A single tyrosine sits in a loop amid the lysines and glutamates of our binding site. The target is a DNA-binding Xre family transcriptional regulator from Weeksellaceae, and the binder is an antibody Fv.

Target: MEILRIKEVAKLKGYSLEDISSKLGISYVALYKKLKTAKLDTLKEIAEILQCDIHELLEPGSQYAHFYDPKTEEWLGIRKR

Starting design: VH: QVQLQESGPGLVKPSETLSLTCTVSGFSISRNFWHWVRQAPGKGLEWLGVINNNGNKNYNTPFTSRLTISVDTSKNQFSLKLSSVTAADTAVYYCARGGADYFRHWGQGTLVTVSS VL: EIVLTQSPDFQSVTPKEKVTITCRASQSVSDNLHWYQQKPDQSPKLLIKHVSELVSGIPSRFSGSGSGTDFTLTINSLEAEDAATYYCQQGKNMLLTFGQGTKLEIK

Predicted complex (target, then binder):
Amino acid sequence: MEILRIKEVAKLKGYSLEDISSKLGISYVALYKKLKTAKLDTLKEIAEILQCDIHELLEPGSQYAHFYDPKTEEWLGIRKR
Amino acid sequence: QVQLQESGPGLVKPSETLSLTCTVSGFSISRNFWHWVRQAPGKGLEWLGVINNNGNKNYNTPFTSRLTISVDTSKNQFSLKLSSVTAADTAVYYCARGGADYFRHWGQGTLVTVSS
Amino acid sequence: EIVLTQSPDFQSVTPKEKVTITCRASQSVSDNLHWYQQKPDQSPKLLIKHVSELVSGIPSRFSGSGSGTDFTLTINSLEAEDAATYYCQQGKNMLLTFGQGTKLEIK
């Protein structure tokens, strides 16, 4: 049921959720609440903090996967399995 | 291939400003974390600071008053300025790319000597 | 500041032996602990990120483990090319520090 992978992407970038909440100027609890019903503007702010594409923050479902370049660690996109 | 190359003067006089540029090739400087790290001769590694494309920065505490890191996206470069240098600032300086908290790609390093 | 203390400072080892290097943090760094190899006159090279994630292109004889404050880099069958100085590094709260280094030499 998870449609967001914020914690996973944050970890890949060397951030905790507490780091994100601090950059947003809110408490961790407030961030947790925002992520339950996240607006696109919130996702855009998080993507800017993490220096990633907003699509990187989405769980793609079972038919698709995120692809990363193993040499550069650059996100390459979401592609059908 | 991501490649990083440091450039700048190898000799700087005490009390002056050390200035270095890192040129990035094989990868766009936008949407990345760009670090400076140094290593005094025969010593360990010391992180100086990080900047991203949006100008957000974090500097190691001893350097907050002397260090400036900046990005020039049009030239695919980022730079270091360290003011009021002393002999203790003599080191090999590395630029590096990675996440906010680790270093995936490193430049070859450039020695900067602070001497009269 | 989070201080990382590596052990040993220096080790002379025989090829094909197992080598263990430890890194102890002065406070918890969670999994924000990474390992680098630096050969003489070369730039550091990332071996392992986030405790145990082997970086693409690094031989599988390298592994990492630990959590919180106590971390280990293991080389399971040392090769001559592994002679180098090894550093641990943490980045908690985006204030990065390195261990003092561990120099490995081949007997």

Every structure and outcome here comes from computational prediction of the interface, not from measurement. Antibody residues are marked heavy or light, and all others are the target's. Numbering runs sequentially along each chain.

## Round 1: heavy Y102R

The starting design has no reliable pose, so the contacts of heavy Tyr102 in CDR-H3 are unknown. If I introduce arginine, does predicted binding go down?

Result: No, it rises sharply, and this becomes the current lead. Heavy Arg102 hydrogen-bonds to the Leu12 backbone and forms a salt bridge with Glu73. Its long, positive side chain probably anchors two separate stretches of the target.

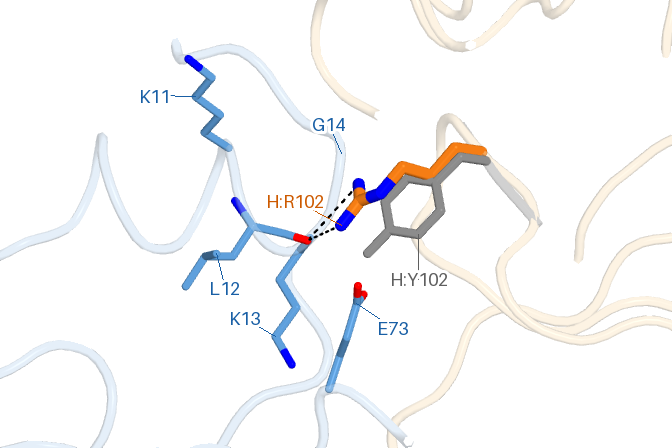
Heavy Y102R, old side chain gray and new orange, with target residues including Leu12 and Glu73 in blue. These views use one predicted model apiece and draw its polar contacts as dashes; some don't hold up in repeat predictions, and the text doesn't count them.

## Round 2: heavy R97H/R104Q

In CDR-H3, heavy Arg97 hydrogen-bonds to the Thr72 backbone, while heavy Arg104 bonds to the Lys71 backbone and pairs with Glu73. Would histidine and glutamine be a predicted gain or loss?

Result: A large loss, with no dependable pose. Shorter, largely neutral side chains may fail to hold this target loop, though neither edit is tested alone.

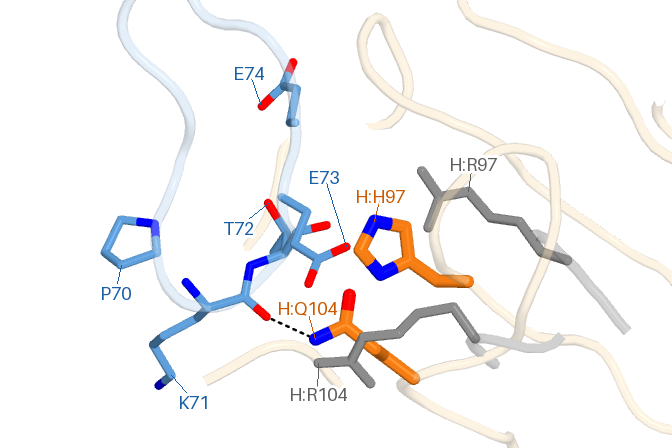
Heavy R97H/R104Q beside Lys71, Thr72 and Glu73.

## Round 3: heavy R97Y/G99H

Heavy Arg97 holds the Thr72 backbone, and nearby heavy Gly99 grazes Lys13. What affinity change is expected from tyrosine and histidine?

Result: A large decrease. Heavy His99 meets Lys13 and hydrogen-bonds to Glu73, but heavy Tyr97 only brushes Thr72, and light Met94 leaves Asp19 and Lys23. Losing the arginine's backbone bond is a plausible cause, shared with round 2.

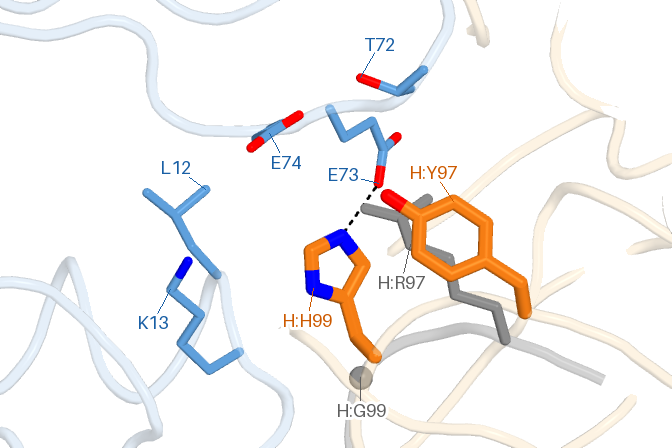
Heavy R97Y/G99H near Lys13, Thr72 and Glu73.

## Round 4: heavy F33Y/light M94V

Heavy Phe33 in CDR-H1 rests against Tyr15 and Gln51, and light Met94 in CDR-L3 lies across Tyr15, Asp19 and Lys23. With tyrosine and valine, does modelled binding drop?

Result: Yes, steeply. Heavy Tyr33 hydrogen-bonds to Tyr15 and Gln51, but light Val94 makes no lasting contact. The valine may be too short, the hydroxyl unwelcome, or both.

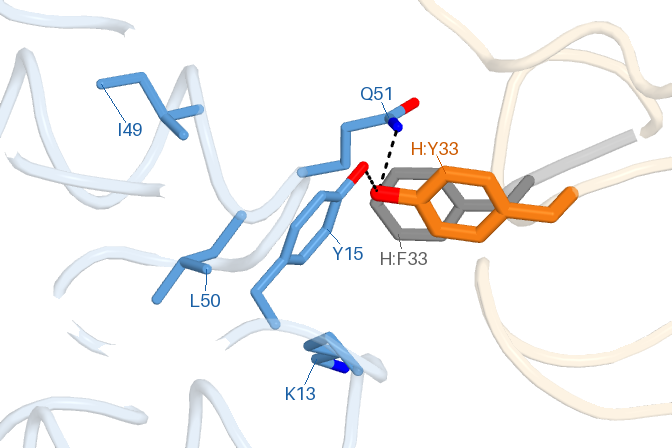
Heavy F33Y beside Tyr15 and Gln51.

## Round 5: heavy N52G/R102Y

Heavy Asn52 in CDR-H2 leans on Gln51, and heavy Arg102 links Leu12 with Glu73. Are glycine and tyrosine a computed gain or loss?

Result: A large loss, and the pose becomes uncertain. Given round 1, removing the arginine is the likelier cause.

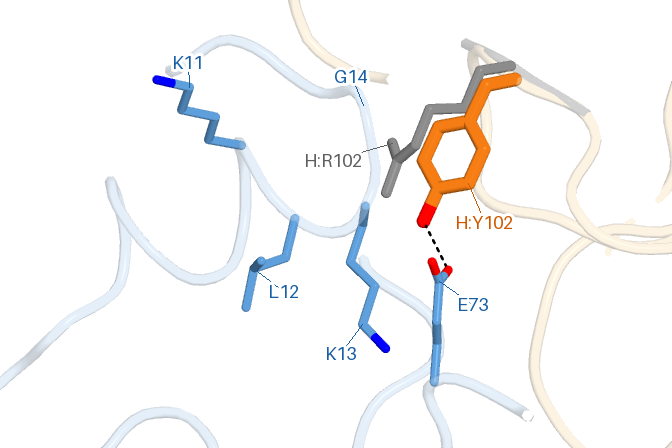
Heavy R102Y near Leu12 and Glu73.

## Round 6: heavy N54R/D101N

Heavy Asn54 in CDR-H2 skims Glu48 and Gln51, while heavy Asp101 in CDR-H3 sits against Gly14. What should we expect of affinity with arginine and asparagine?

Result: A large decrease. Both edits make the antibody more positive, but without a trustworthy pose, contacts cannot explain the drop.

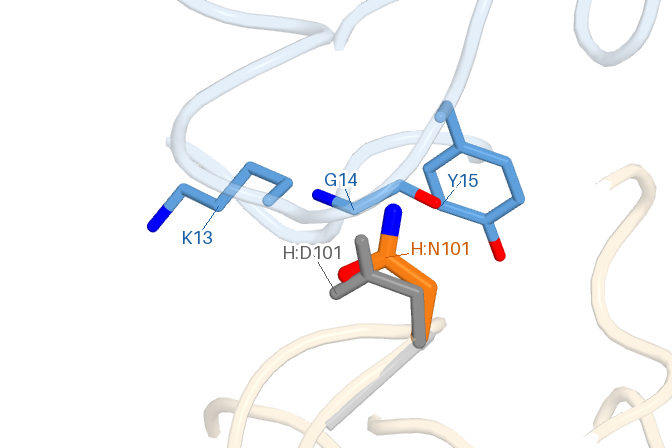
Heavy D101N, laid onto the earlier design's pose, near Lys13, Gly14 and Tyr15.

## Round 7: heavy N52G/N53G

Heavy Asn52 presses on Gln51, which heavy Asn53 scarcely reaches. If I make both glycine, does predicted binding fall?

Result: No, it rises, and this becomes the current lead. The backbones of heavy Gly53, heavy Asn54 and heavy Arg31 now hydrogen-bond to Gln51. Glycine's flexibility and small size may let CDR-H2 settle around the glutamine.

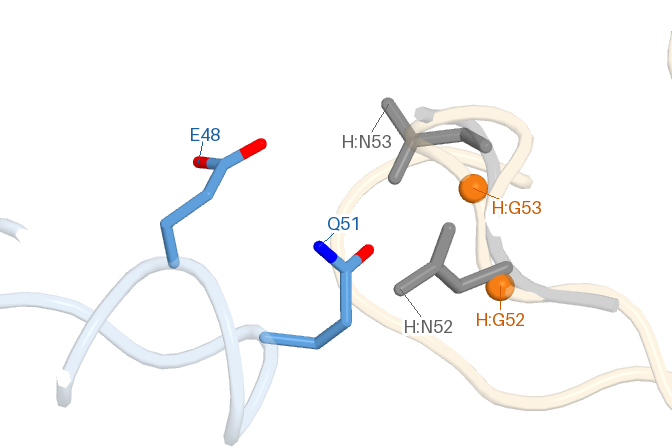
Heavy N52G/N53G beside Glu48 and Gln51.

## Round 8: heavy G52N

Heavy Gly52 hardly meets Gln51. Would restoring asparagine be a gain or a loss for modelled binding?

Result: Neither, so the current lead stays. Heavy Asn52 packs against Gln51 again, while heavy Asn54 gives up bonds to Glu48 and Gln51. This points to heavy N53G as the useful edit in round 7.

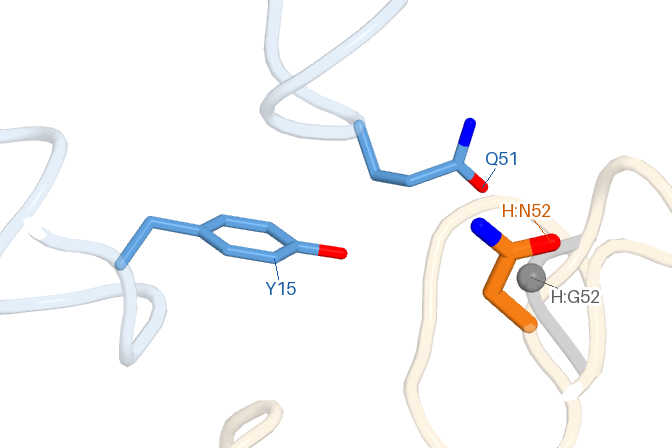
Heavy G52N near Tyr15 and Gln51.

## Round 9: heavy N54D/D101H

Heavy Asn54 now hydrogen-bonds to Glu48 and Gln51, and heavy Asp101 still touches Gly14. What is the expected affinity change with aspartate and histidine?

Result: A large decrease, leaving no credible pose. Heavy Asp54 might repel Glu48, but replacing heavy Asp101, as in round 6, is also suspect.

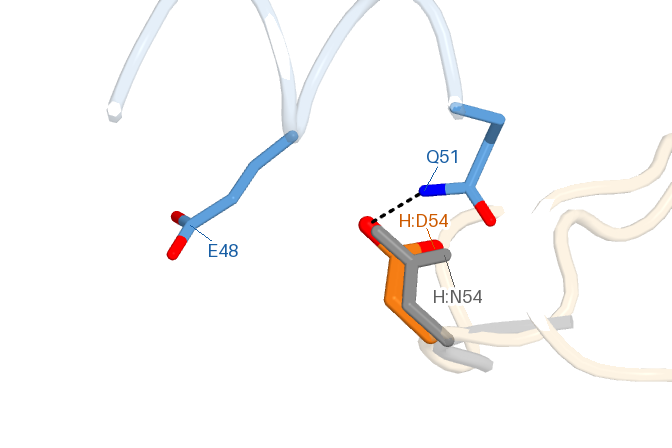
Heavy N54D beside Glu48 and Gln51.

## Round 10: heavy F33Y/N54G

Heavy Phe33 nestles among Tyr15, Leu50 and Gln51, and heavy Asn54 holds Glu48 and Gln51. With tyrosine and glycine, does computed binding go down?

Result: Yes, a long way. Heavy Tyr33 hydrogen-bonds to Tyr15 and the Ile49 backbone but leaves Leu50. Heavy Gly54 keeps only the backbone bond to Gln51. As in round 4, the hydroxyl's new bonds apparently cannot offset what is lost.

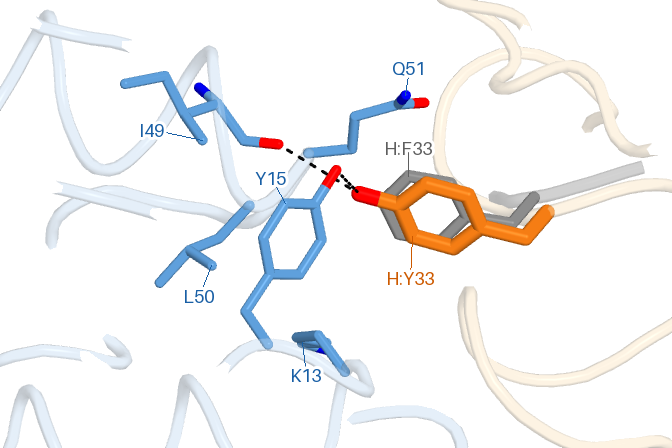
Heavy F33Y among Tyr15, Ile49, Leu50 and Gln51.

## Round 11: heavy R104L/light L95Q

Heavy Arg104 bonds to the Lys71 backbone and pairs with Glu73, whereas light Leu95 in CDR-L3 has no consistent target contact. Are leucine and glutamine a predicted gain or loss?

Result: A gain, and both edits enter the current lead. Heavy Leu104 lies against Thr72 and Glu73, light Gln95 stays off the target, and heavy Asn58 gains a hydrogen bond to Lys23. Packing may suffice because heavy Arg102 already pairs with Glu73, though either edit could be responsible.

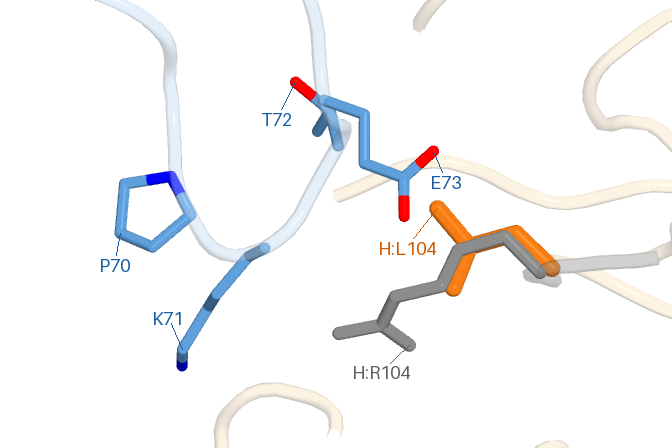
Heavy R104L beside Lys71, Thr72 and Glu73.

## Round 12: heavy G52L/N58W

In CDR-H2, heavy Gly52 grazes Gln51 and heavy Asn58 bonds to Lys23. How is affinity expected to change with leucine and tryptophan?

Result: It decreases. Heavy Leu52 contacts Gln51 and heavy Trp58 covers Tyr15 and Lys23, but the Lys23 hydrogen bond disappears, as does the one from heavy Gly53 to Gln51. The added bulk probably displaces the loop.

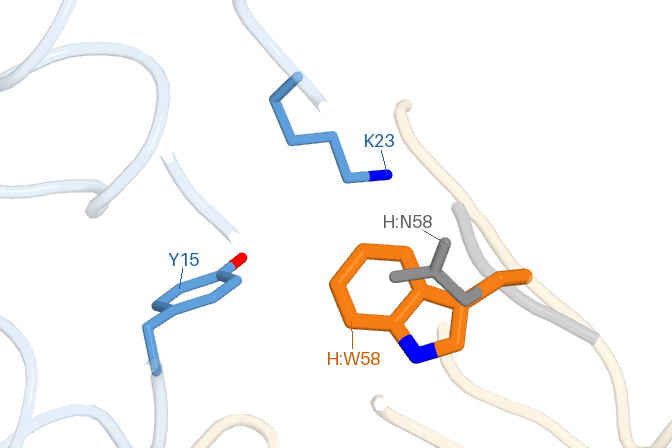
Heavy N58W near Tyr15 and Lys23.

## Round 13: heavy F33Q/A100N

Heavy Phe33 contacts Tyr15, Leu50 and Gln51. Heavy Ala100 in CDR-H3 bonds backbone to backbone with Lys13 and rests on Gly14 and Tyr15. If I introduce glutamine and asparagine, does predicted binding drop?

Result: Yes, it does. Heavy Asn100 preserves the alanine's contacts, but heavy Gln33 only skims its neighbours, suggesting that the aromatic ring is missed.

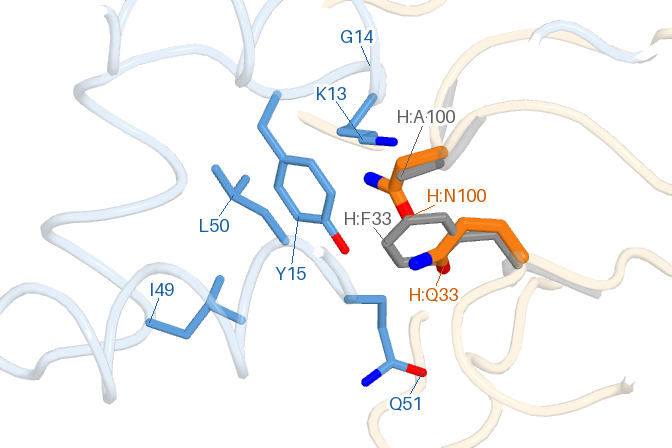
Heavy F33Q/A100N near Lys13, Tyr15, Leu50 and Gln51.

## Round 14: heavy N54R/G99A

Heavy Asn54 hydrogen-bonds to Glu48 and Gln51, and heavy Gly99 brushes Lys13. Would arginine and alanine be a modelled gain or loss?

Result: Neither, and the current lead stands. Heavy Arg54 forms a salt bridge with Glu48 and keeps the backbone bond to Gln51, seemingly an even trade, while heavy Ala99 meets Lys13. Suspicion for round 6 shifts toward heavy D101N, although CDR-H2 has since changed.

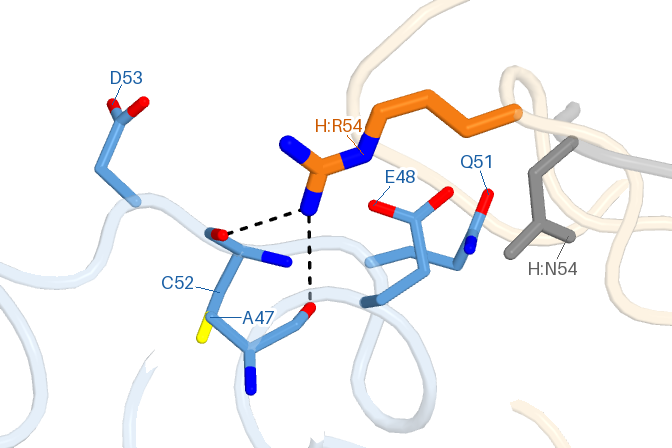
Heavy N54R beside Glu48 and Gln51.

## Round 15: light S56D

Light Ser56 in CDR-L2 rests on Pro70. What affinity change do we expect from aspartate?

Result: None to speak of, so the edit is not kept. Light Asp56 retains Pro70 and adds a salt bridge with Lys71, which may only repay the cost of taking both charges from water.

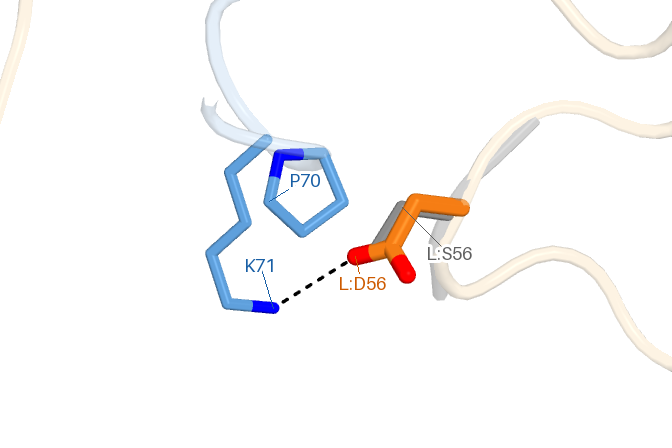
Light S56D beside Pro70 and Lys71.

## Round 16: heavy R102T

Heavy Arg102 still joins the Leu12 backbone to Glu73. With threonine there, does computed binding go down?

Result: Yes, it falls. Heavy Thr102 makes no stable contact, presumably because it lacks both the reach and the charge.

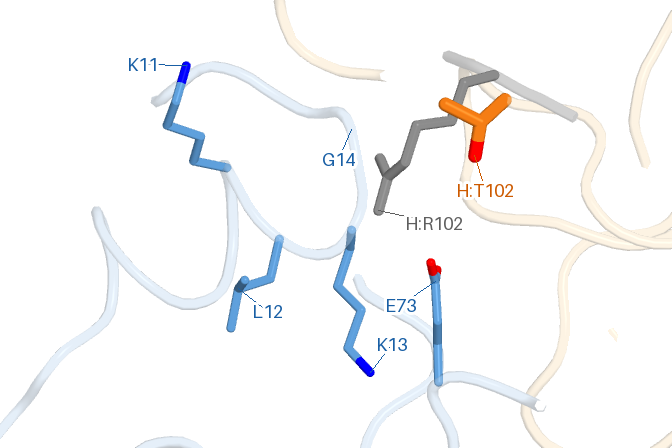
Heavy R102T near Leu12 and Glu73.

## What does this target want?

The best design comes from round 11. It carries heavy N52G/N53G/Y102R/R104L and light L95Q, has a confidently modelled interface, and is predicted to bind far better than the start.

Final design: VH: QVQLQESGPGLVKPSETLSLTCTVSGFSISRNFWHWVRQAPGKGLEWLGVIGGNGNKNYNTPFTSRLTISVDTSKNQFSLKLSSVTAADTAVYYCARGGADRFLHWGQGTLVTVSS VL: EIVLTQSPDFQSVTPKEKVTITCRASQSVSDNLHWYQQKPDQSPKLLIKHVSELVSGIPSRFSGSGSGTDFTLTINSLEAEDAATYYCQQGKNMQLTFGQGTKLEIK

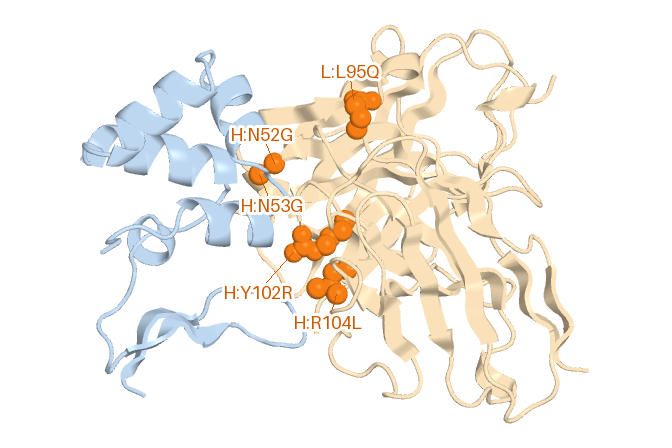
The final complex, target pale blue and antibody pale orange, with side chains that differ from the start as orange spheres.

The predictions most clearly favor arginine at heavy 102, spanning Leu12 and Glu73, over tyrosine or threonine. They also favor glycine at heavy 53, whose backbone bonds to Gln51.

On the weaker evidence of paired edits, they favor phenylalanine at heavy 33 and methionine at light 94 around Tyr15, arginine at heavy 97 and leucine at heavy 104 against Thr72, and aspartate at heavy 101 by Gly14. Heavy 54 appears to suit a hydrogen-bond donor for Glu48, either asparagine or arginine.

They discourage adding bulk at heavy 52 and 58 together, and trading the packing around Tyr15 for polar groups. An extra salt bridge to Lys71 brings no predicted benefit.